Mutating an antibody Fv against the DNA/RNA-binding protein Alba

The target is the DNA/RNA-binding protein Alba from Nitrososphaerota.

Target sequence: MILELNLSQKHLQSKETKSSKSPEERDVIFVGTKPIMTYVSATLTQLSTRPTVTIKARGKRITQAVDVSQMIVKRMDSVGYVISDVRISSDSLTSQDGKQRNVSTMEIDISKE

Starting Fv, numbered sequentially along each chain: VH: QVQLTESGPGLVAPSQSLSITCTVSGFSLTDNDMHWVRQPPGKGLEWLVVIWSNGNKNYNSALKSRLSISKDNSKSQVFLKMNSLQTDDTAMYYCARELYDGYWGQGTTLTVSS VL: DIELTQSPATLSVTPGDSVSLSCRASQSIELFLHWYQQKSHESPRLLIKYAKFSMSGIPSRFSGSGSGTDFTLSINSVETEDFGMYFCQQMYTPPFTFGGGTKLEIK

Folding the sequences together gives this model.
């Protein structure tokens, strides 16, 4: 069950996005199209300074968010980190074609028990 | 409870081959990666090899021509083989699980001497 | 291969002193660095994983810091049981190399 990502932990550099985020949003990891270990590394980095980190995903990225959370717990359960909450919802978004569509969302909190 | 135990021949002559076994309990080799690490007397730790849970392998670059690793999932055993032994292969040999969870065996000593 | 350089090679201190042990990587390993303690005649003991996360049961006087290429293990108020060898190891990419070690010894 160990992901092959541990064999060749090649991490693509993230393209920086220019955004203004509040301090609370810095403990949120949005799962997109990067390699899973990029999100694992980012989550571990934030857990080193934050009591709780939230992993968020929409649509088909929800599977990857679960995978990231499970890899974190496997690596960090010996130091007391657990999934402390899971929230699911549906957002109404405007697609590039101008139509409103509902998209499933998931938020997963990881914190020290 | 997780346990790892190394066993090997203790003393071998130069040019012979080493075969060391790591026997594990309390977890499955199909779910966990296993590593070998050695330590010459009075010296530092040298990582040798990993066998991943799926059976893939990575080797220490300098030693890969002489190393092989295999496992028997049903017997909970991991096997390290090293060919063409020389006196500087004298070391304590450890097996370890995952490396991020802190489970190491007690080690087994190999002395390579005529 | 990623080279880890530990310094100093030897650190002589009196119990009660606070110390810092350095590990420098030849390229960025992000936070994928582990710290081990090894006492005479024992297997290595994992102290800190992923640069900053203390293992359960490790005294709070031990802490880790750094990311990228520069990493530090700090021991606040060294106790007599802390003397021994300390190794860093990178788990960023195989081969998973160790540093050469720092010996912490009584002055």
């Amino acid at each position: 069950m160990i992901l092959e990502l541990n064999l060749s932990q090649k991490h693509l550099q993230s393209k920086e996005t220019k955004s203004s985020k509040s301090p609370e949003e810095r403990d949120v990891i949005f799962v997109g199209t990067k390699p899973i270990m990029t999100y694992v590394s980012a989550t571990l980095t934030q857990l080193s300074t934050r009591p709780t980190v939230t992993i968020k995903a929409r649509g088909k990225r929800i599977t990857q968010a679960v995978d990231v959370s499970q890899m974190i717990v496997k690596r960090m359960d010996s130091v007391g980190y657990v999934i402390s909450d899971v929230r699911i919802s549906s957002d109404s978004l405007t697609s590039q074609d101008g139509k409103q569509r509902n998209v499933s969302t998931m938020e997963i909190d990881i914190s020290k028990e | 409870q997780v346990q790892l135990t190394e066993s090997g021949p203790g003393l071998v002559a130069p040019s012979q081959s080493l075969s060391i076994t790591c026997t594990v309990s309390g977890f499955s080799l199909t779910d966990n990666d296993m590593h070998w690490v050695r330590q010459p007397p009075g010296k530092g730790l040298e990582w040798l090899v990993v066998i991943w849970s799926n059976g893939n392998k990575n080797y220490n670059s300098a030693l890969k021509s002489r190393l092989s690793i295999s496992k028997d999932n049903s017997k909970s055993q991991v096997f390290l083989k090293m060919n063409s032994l020389q006196t500087d292969d004298t070391a304590m040999y450890y097996c370890a699980r995952e490396l991020y969870d802190g489970y190491w065996g007690q080690g087994t000593t190999l002395t390579v001497s005529s | 291969d990623i080279e880890l350089t530990q310094s100093p090679a030897t650190l002589s201190v009196t119990p009660g002193d606070s110390v810092s042990l350095s590990c420098r990587a030849s390229q960025s390993i992000e936070l994928f660095l582990h710290w081990y303690q090894q006492k005479s005649h024992e297997s290595p003991r994992l102290l800190i994983k992923y640069a900053k996360f203390s293992m359960s049961g490790i005294p709070s006087r031990f802490s880790g810091s750094g990311s990228g290429t520069d990493f530090t293990l700090s021991i606040n108020s060294v106790e007599t049981e802390d003397f021994g060898m300390y190794f860093c190891q990178q788990m960023y990419t195989p081969p998973f190399t160790f540093g050469g070690g720092t010996k912490l010894e009584i002055k």

All structures and changes in binding here are computed from predicted interfaces, not measured.

VH Asp31 makes a backbone hydrogen bond with Alba's Lys74, and VH Glu98 forms a salt bridge with the same lysine. What do VH D31Q and E98M do together?

Result: By the model, binding becomes much less likely, so the starting design remains the incumbent. No reliable pose emerges. Removing two negative charges near the lysine is a plausible cause, though this variant cannot separate them.

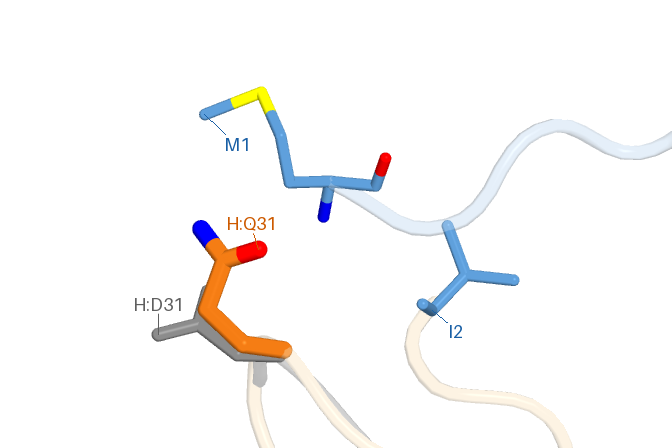
VH D31Q laid onto the earlier pose, with the old side chain gray, the new one orange, and Alba's Met1 and Ile2 blue. In every panel, a dashed line is a polar contact in that particular model; the description keeps to bonds found in a majority of the models.

VH Trp52 has no lasting contact with Alba, while VL Ser56 grazes its Ser78 and Val79. How does a variant with VH W52H and VL S56I fare?

Result: It is predicted to be more likely to bind and becomes the incumbent. VL Ile56 rests against both target residues, while VL Lys52 loses its packing against Alba's Ser48. Isoleucine's larger nonpolar surface may help, but neither mutation is tested alone.

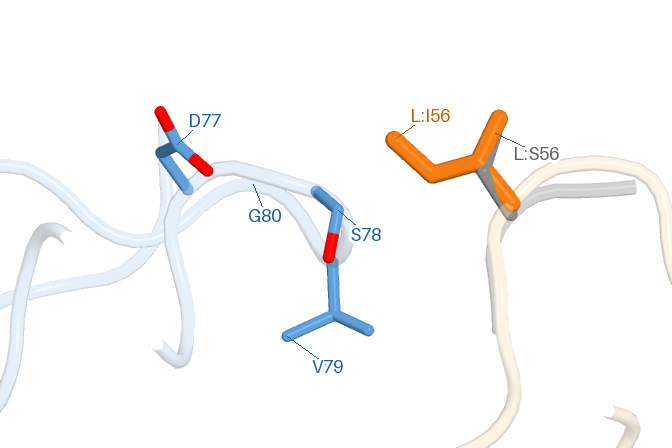
VL S56I beside Alba's Asp77, Ser78, Val79 and Gly80.

VL Lys52 now only brushes Alba's Ser48. What follows from VL K52Q?

Result: The model finds binding less likely, and the lysine stays. Glutamine touches the serine just as lightly, while VL Met55 gains packing and VL Ile56 a backbone hydrogen bond with Alba's Ser78. These contacts do not explain the decline; the lost positive charge may matter.

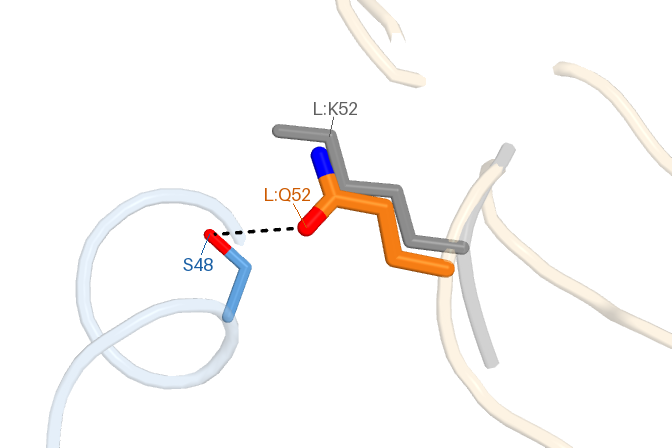
VL K52Q beside Alba's Ser48.

VL Ile56 lies against Alba's Ser78 and Val79. What happens with VL I56T?

Result: The predicted chance of binding is about the same, so the incumbent stands. Threonine trades the packing for a hydrogen bond to the backbone of Alba's Ser78, and one interaction may compensate for the other.

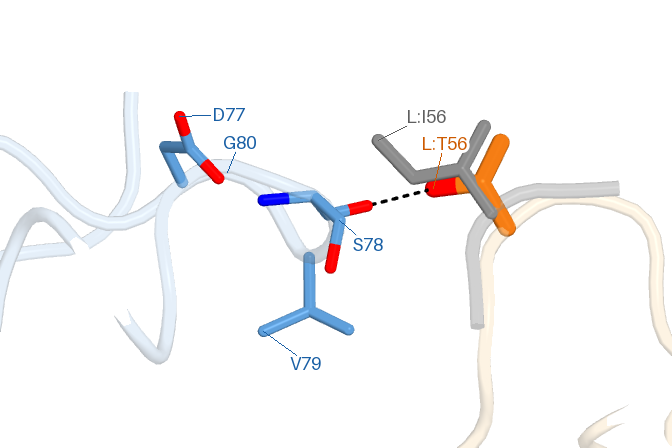
VL I56T beside Alba's Asp77, Ser78, Val79 and Gly80.

VL Leu31 sits against Leu44 and Thr45 on an Alba helix. What is the effect of VL L31W?

Result: This variant is far less likely to bind, by the model, and is dropped. It cannot be placed on Alba with confidence. Tryptophan's broad, rigid ring may not fit where leucine does.

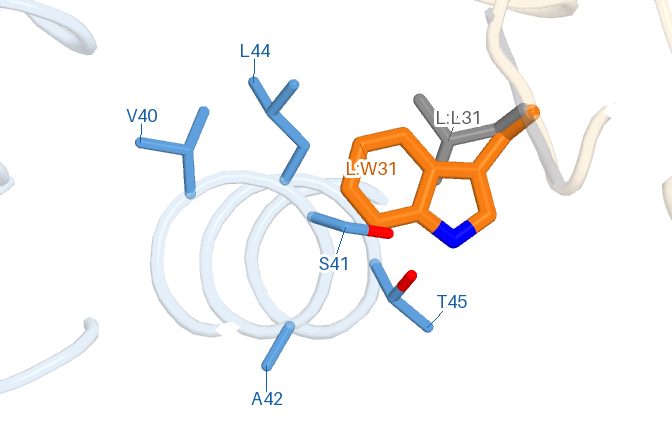
VL L31W laid onto the earlier pose, near Alba's Ser41, Leu44 and Thr45.

VH Glu98 pairs its charge with Alba's Lys74. What does VH E98A do on its own?

Result: Modelled binding is much less likely, and the glutamate is kept. There is no dependable pose. Alanine can neither reach the lysine nor balance its charge, which suggests that the salt bridge is an anchor.

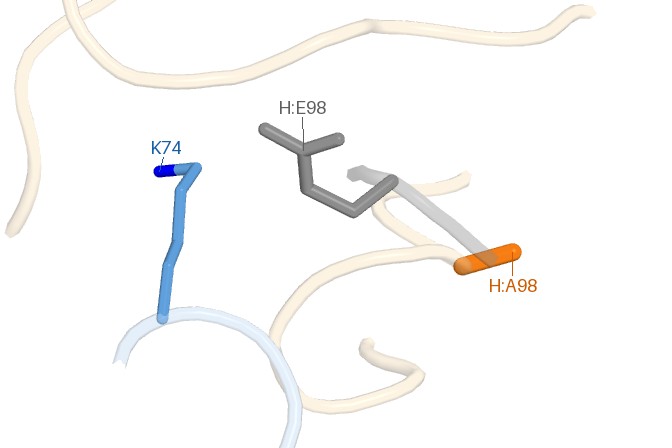
VH E98A laid onto the earlier pose, near Alba's Lys74.

How does the Fv respond to VL L31E, at the leucine that meets Alba's Leu44 and Thr45?

Result: The model makes binding far less likely, so leucine remains. The pose is again uncertain. Burying a carboxylate against Alba's Leu44 is probably costly. Together with the tryptophan variant, this points to a site suited to a nonpolar side chain of moderate size.

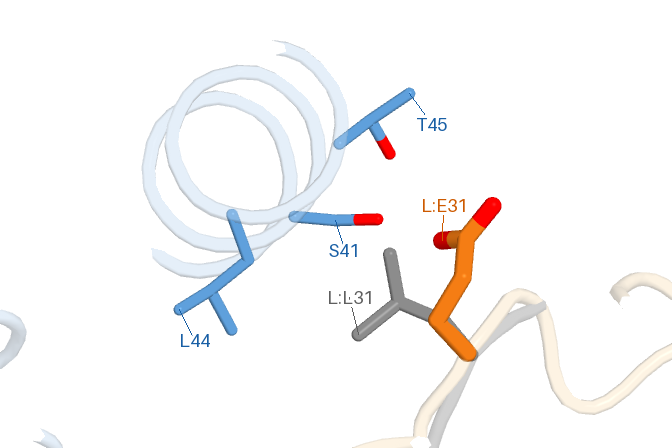
VL L31E laid onto the earlier pose, near Alba's Ser41, Leu44 and Thr45.

VL Met55 makes only glancing contact with Alba's Ser78 and Val79. What comes of VL M55L?

Result: Binding is more likely, by the model, and this variant takes over as incumbent. Leucine itself remains marginal, but VL Phe53 now reaches Alba's Val79, and VL Ile56 forms a backbone-to-backbone hydrogen bond with Alba's Ser78. The less flexible leucine may act indirectly, by settling the CDR-L2 loop.

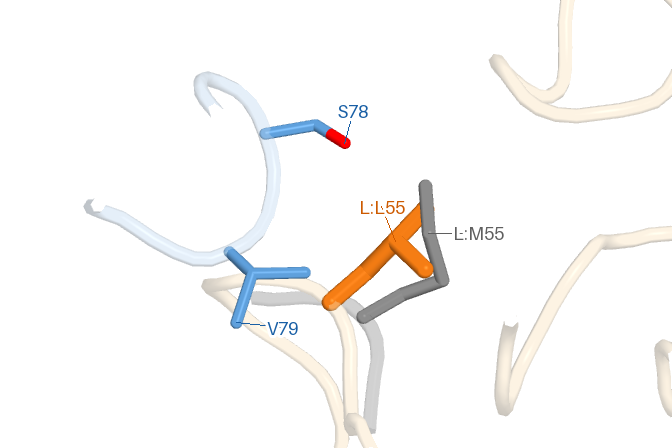
VL M55L beside Alba's Ser78 and Val79.

VH Asn32 skims Alba's Lys74, and VL Phe53 nestles among its Leu47, Ser48, Met76, Val79 and Tyr81. What do VH N32Y and VL F53W do together?

Result: The pair is computed to be much less likely to bind and is discarded. Yet VH Tyr32 leans on Alba's Lys74, VL Trp53 keeps the old contacts and adds a hydrogen bond to Alba's Tyr81, and VL Lys52 regains packing against Alba's Ser48. The contacts do not account for the loss, and neither mutation can be blamed alone.

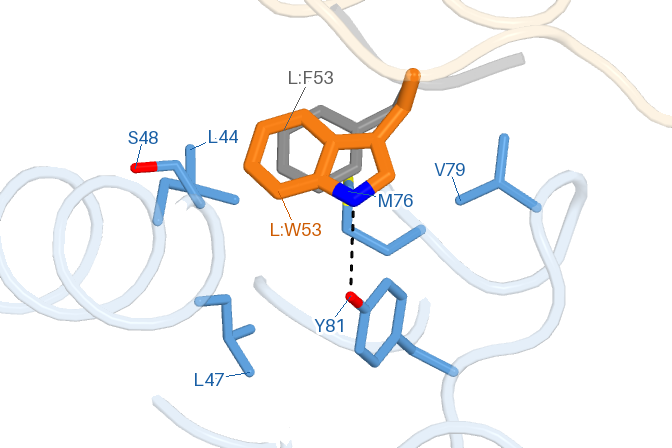
VL F53W among Alba's Leu44, Leu47, Ser48, Met76, Val79 and Tyr81.

VH Tyr100 rests on Alba's Arg75, and VL Phe32 covers its Met37 and Ser41. How do VH Y100H and VL F32L affect the design?

Result: Predicted binding becomes far less likely, and the incumbent holds. VH His100 still meets the arginine, but VL Leu32 has no stable contact, the pose shifts, and VL Leu31 loses Alba's Leu44. The missing phenyl ring may loosen CDR-L1, although the histidine could also contribute.

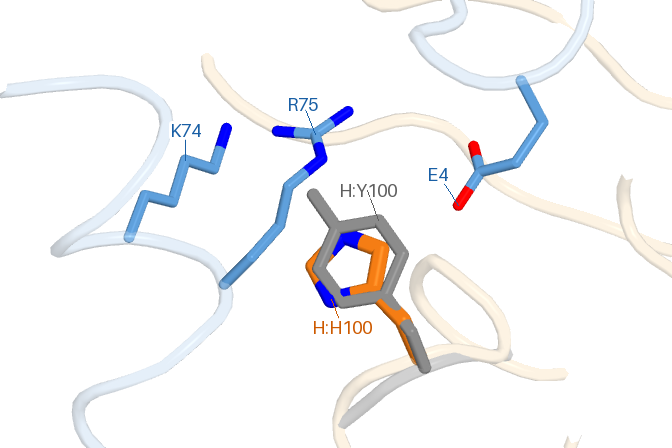
VH Y100H near Alba's Glu4, Lys74 and Arg75, with the old binder laid onto the new pose.

VL Tyr50 presses against Alba's Leu44, Arg75 and Met76 and hydrogen-bonds to that arginine, while VL Ser54 just reaches Alba's Val79. What happens with VL Y50V and S54Y?

Result: The variant is much less likely to bind, by the model, and is set aside. The Fv adopts a different pose, in which neither new residue holds a contact. Valine lacks tyrosine's reach and hydroxyl, a likely cause, but the two mutations are not separated.

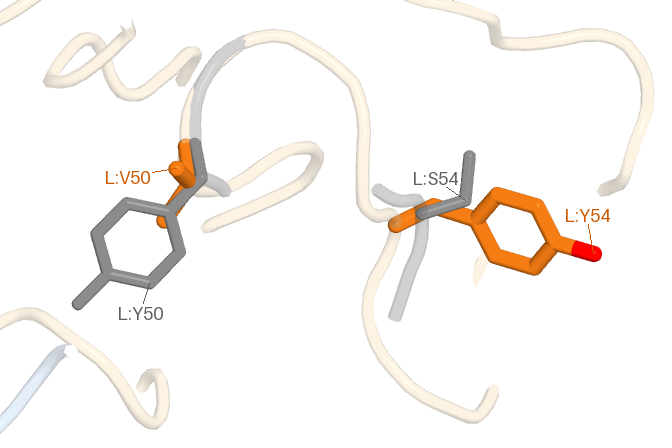
VL Y50V and S54Y, with the old binder laid onto the new pose and no Alba residue close enough to draw.

VL Met91, in CDR-L3, has no consistent contact with Alba. What does VL M91E bring?

Result: The model rates it more likely to bind, making it the incumbent. VL Glu91 lightly touches Alba's Arg75, and VH Tyr100 extends its packing to Alba's Lys74. A negative charge near these basic residues may be favorable, even though no new salt bridge appears.

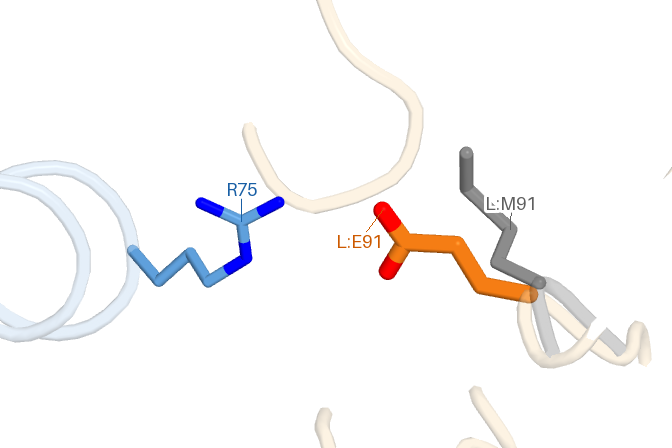
VL M91E beside Alba's Arg75.

VL Lys52 still only grazes Alba's Ser48. How does VL K52R compare?

Result: It is about as likely to bind, by the model, and is not adopted. Arginine lies against the serine and hydrogen-bonds to it, while VL Lys49 gains contact with Alba's Met76 and VL Leu55 with its Ser78. Given the glutamine result, charge may count for more here than added contacts.

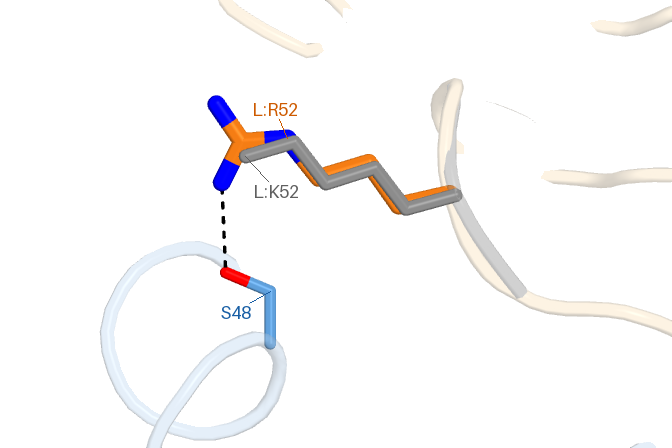
VL K52R beside Alba's Ser48.

VL Tyr92 makes no persistent contact with Alba. What is the effect of VL Y92M?

Result: The computed likelihood of binding is essentially unchanged, and tyrosine stays. Methionine also makes no lasting contact, though VL Lys49 picks up Alba's Met76. This position probably contributes little to the interface.

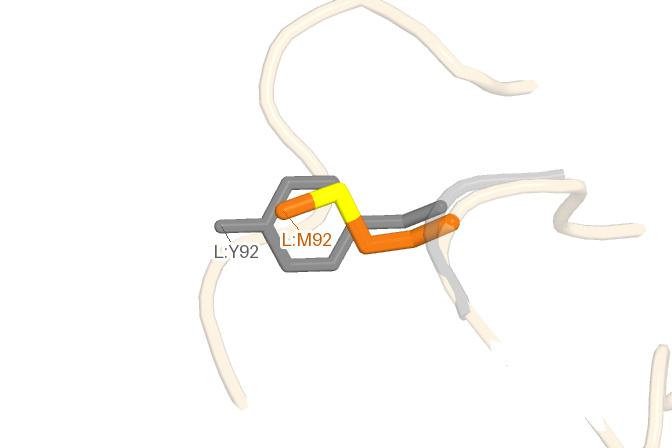
VL Y92M, with no Alba residue close enough to draw.

VL Phe53 sits among Alba's Leu47, Ser48, Met76, Val79 and Tyr81. What does VL F53Y do?

Result: Binding is predicted to be less likely, so phenylalanine is retained. Tyrosine preserves the packing and adds hydrogen bonds to the backbone of Alba's Leu44 and Ser48. These may not repay the cost of stripping water from a hydroxyl in a largely nonpolar site.

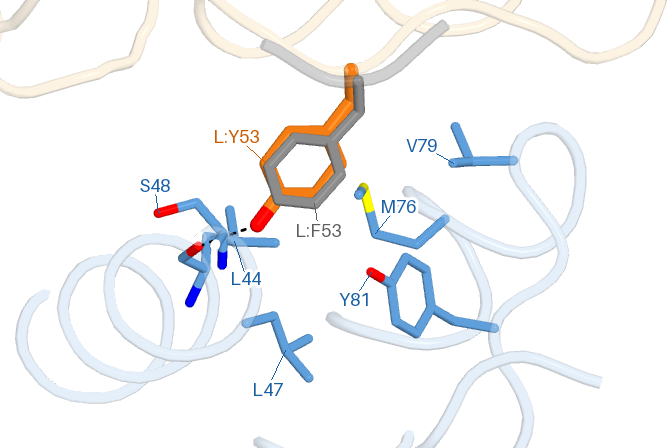
VL F53Y among Alba's Leu44, Leu47, Ser48, Met76, Val79 and Tyr81.

The best design overall carries VH W52H with VL S56I, M55L and M91E. By the model, it is far more likely to bind than the starting Fv, and its interface is predicted with confidence.

Final sequence: VH: QVQLTESGPGLVAPSQSLSITCTVSGFSLTDNDMHWVRQPPGKGLEWLVVIHSNGNKNYNSALKSRLSISKDNSKSQVFLKMNSLQTDDTAMYYCARELYDGYWGQGTTLTVSS VL: DIELTQSPATLSVTPGDSVSLSCRASQSIELFLHWYQQKSHESPRLLIKYAKFSLIGIPSRFSGSGSGTDFTLSINSVETEDFGMYFCQQEYTPPFTFGGGTKLEIK

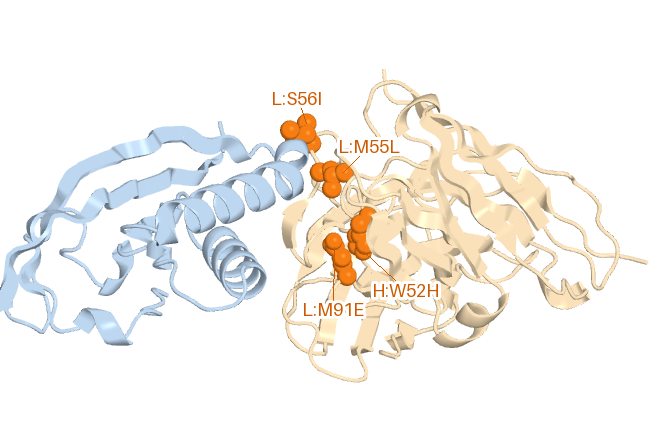
The final complex, with Alba pale blue, the Fv pale orange and the side chains that differ from the start as orange spheres.

The predictions favor a binder that meets Alba's Lys74 and Arg75 with acidic and aromatic side chains. VH Glu98 supplies the salt bridge, VH Asn32 a hydrogen bond, and VL Glu91 a nearby negative charge, while VH Tyr100 and VL Tyr50 provide rings to lie against. On the neighboring helical surface, from Alba's Met37 to Ser48 and across to Met76 and Val79, they favor fitted nonpolar residues: VL Leu31, Phe32 and Phe53. VL Glu30 and Lys49 add hydrogen bonds. Near Alba's Ser78, leucine is preferred at VL 55, and isoleucine or threonine serves at VL 56. At VL 52, lysine or arginine does better than glutamine.

The predictions disfavor removing the charge at VH 98, placing a bulky ring or an acid at VL 31, and adding a hydroxyl at VL 53. Paired mutations also counsel caution about removing the rings at VL 32, VL 50 or VH 100, or enlarging VH 32 and VL 53. Extra hydrogen bonds alone do not reliably make predicted binding more likely.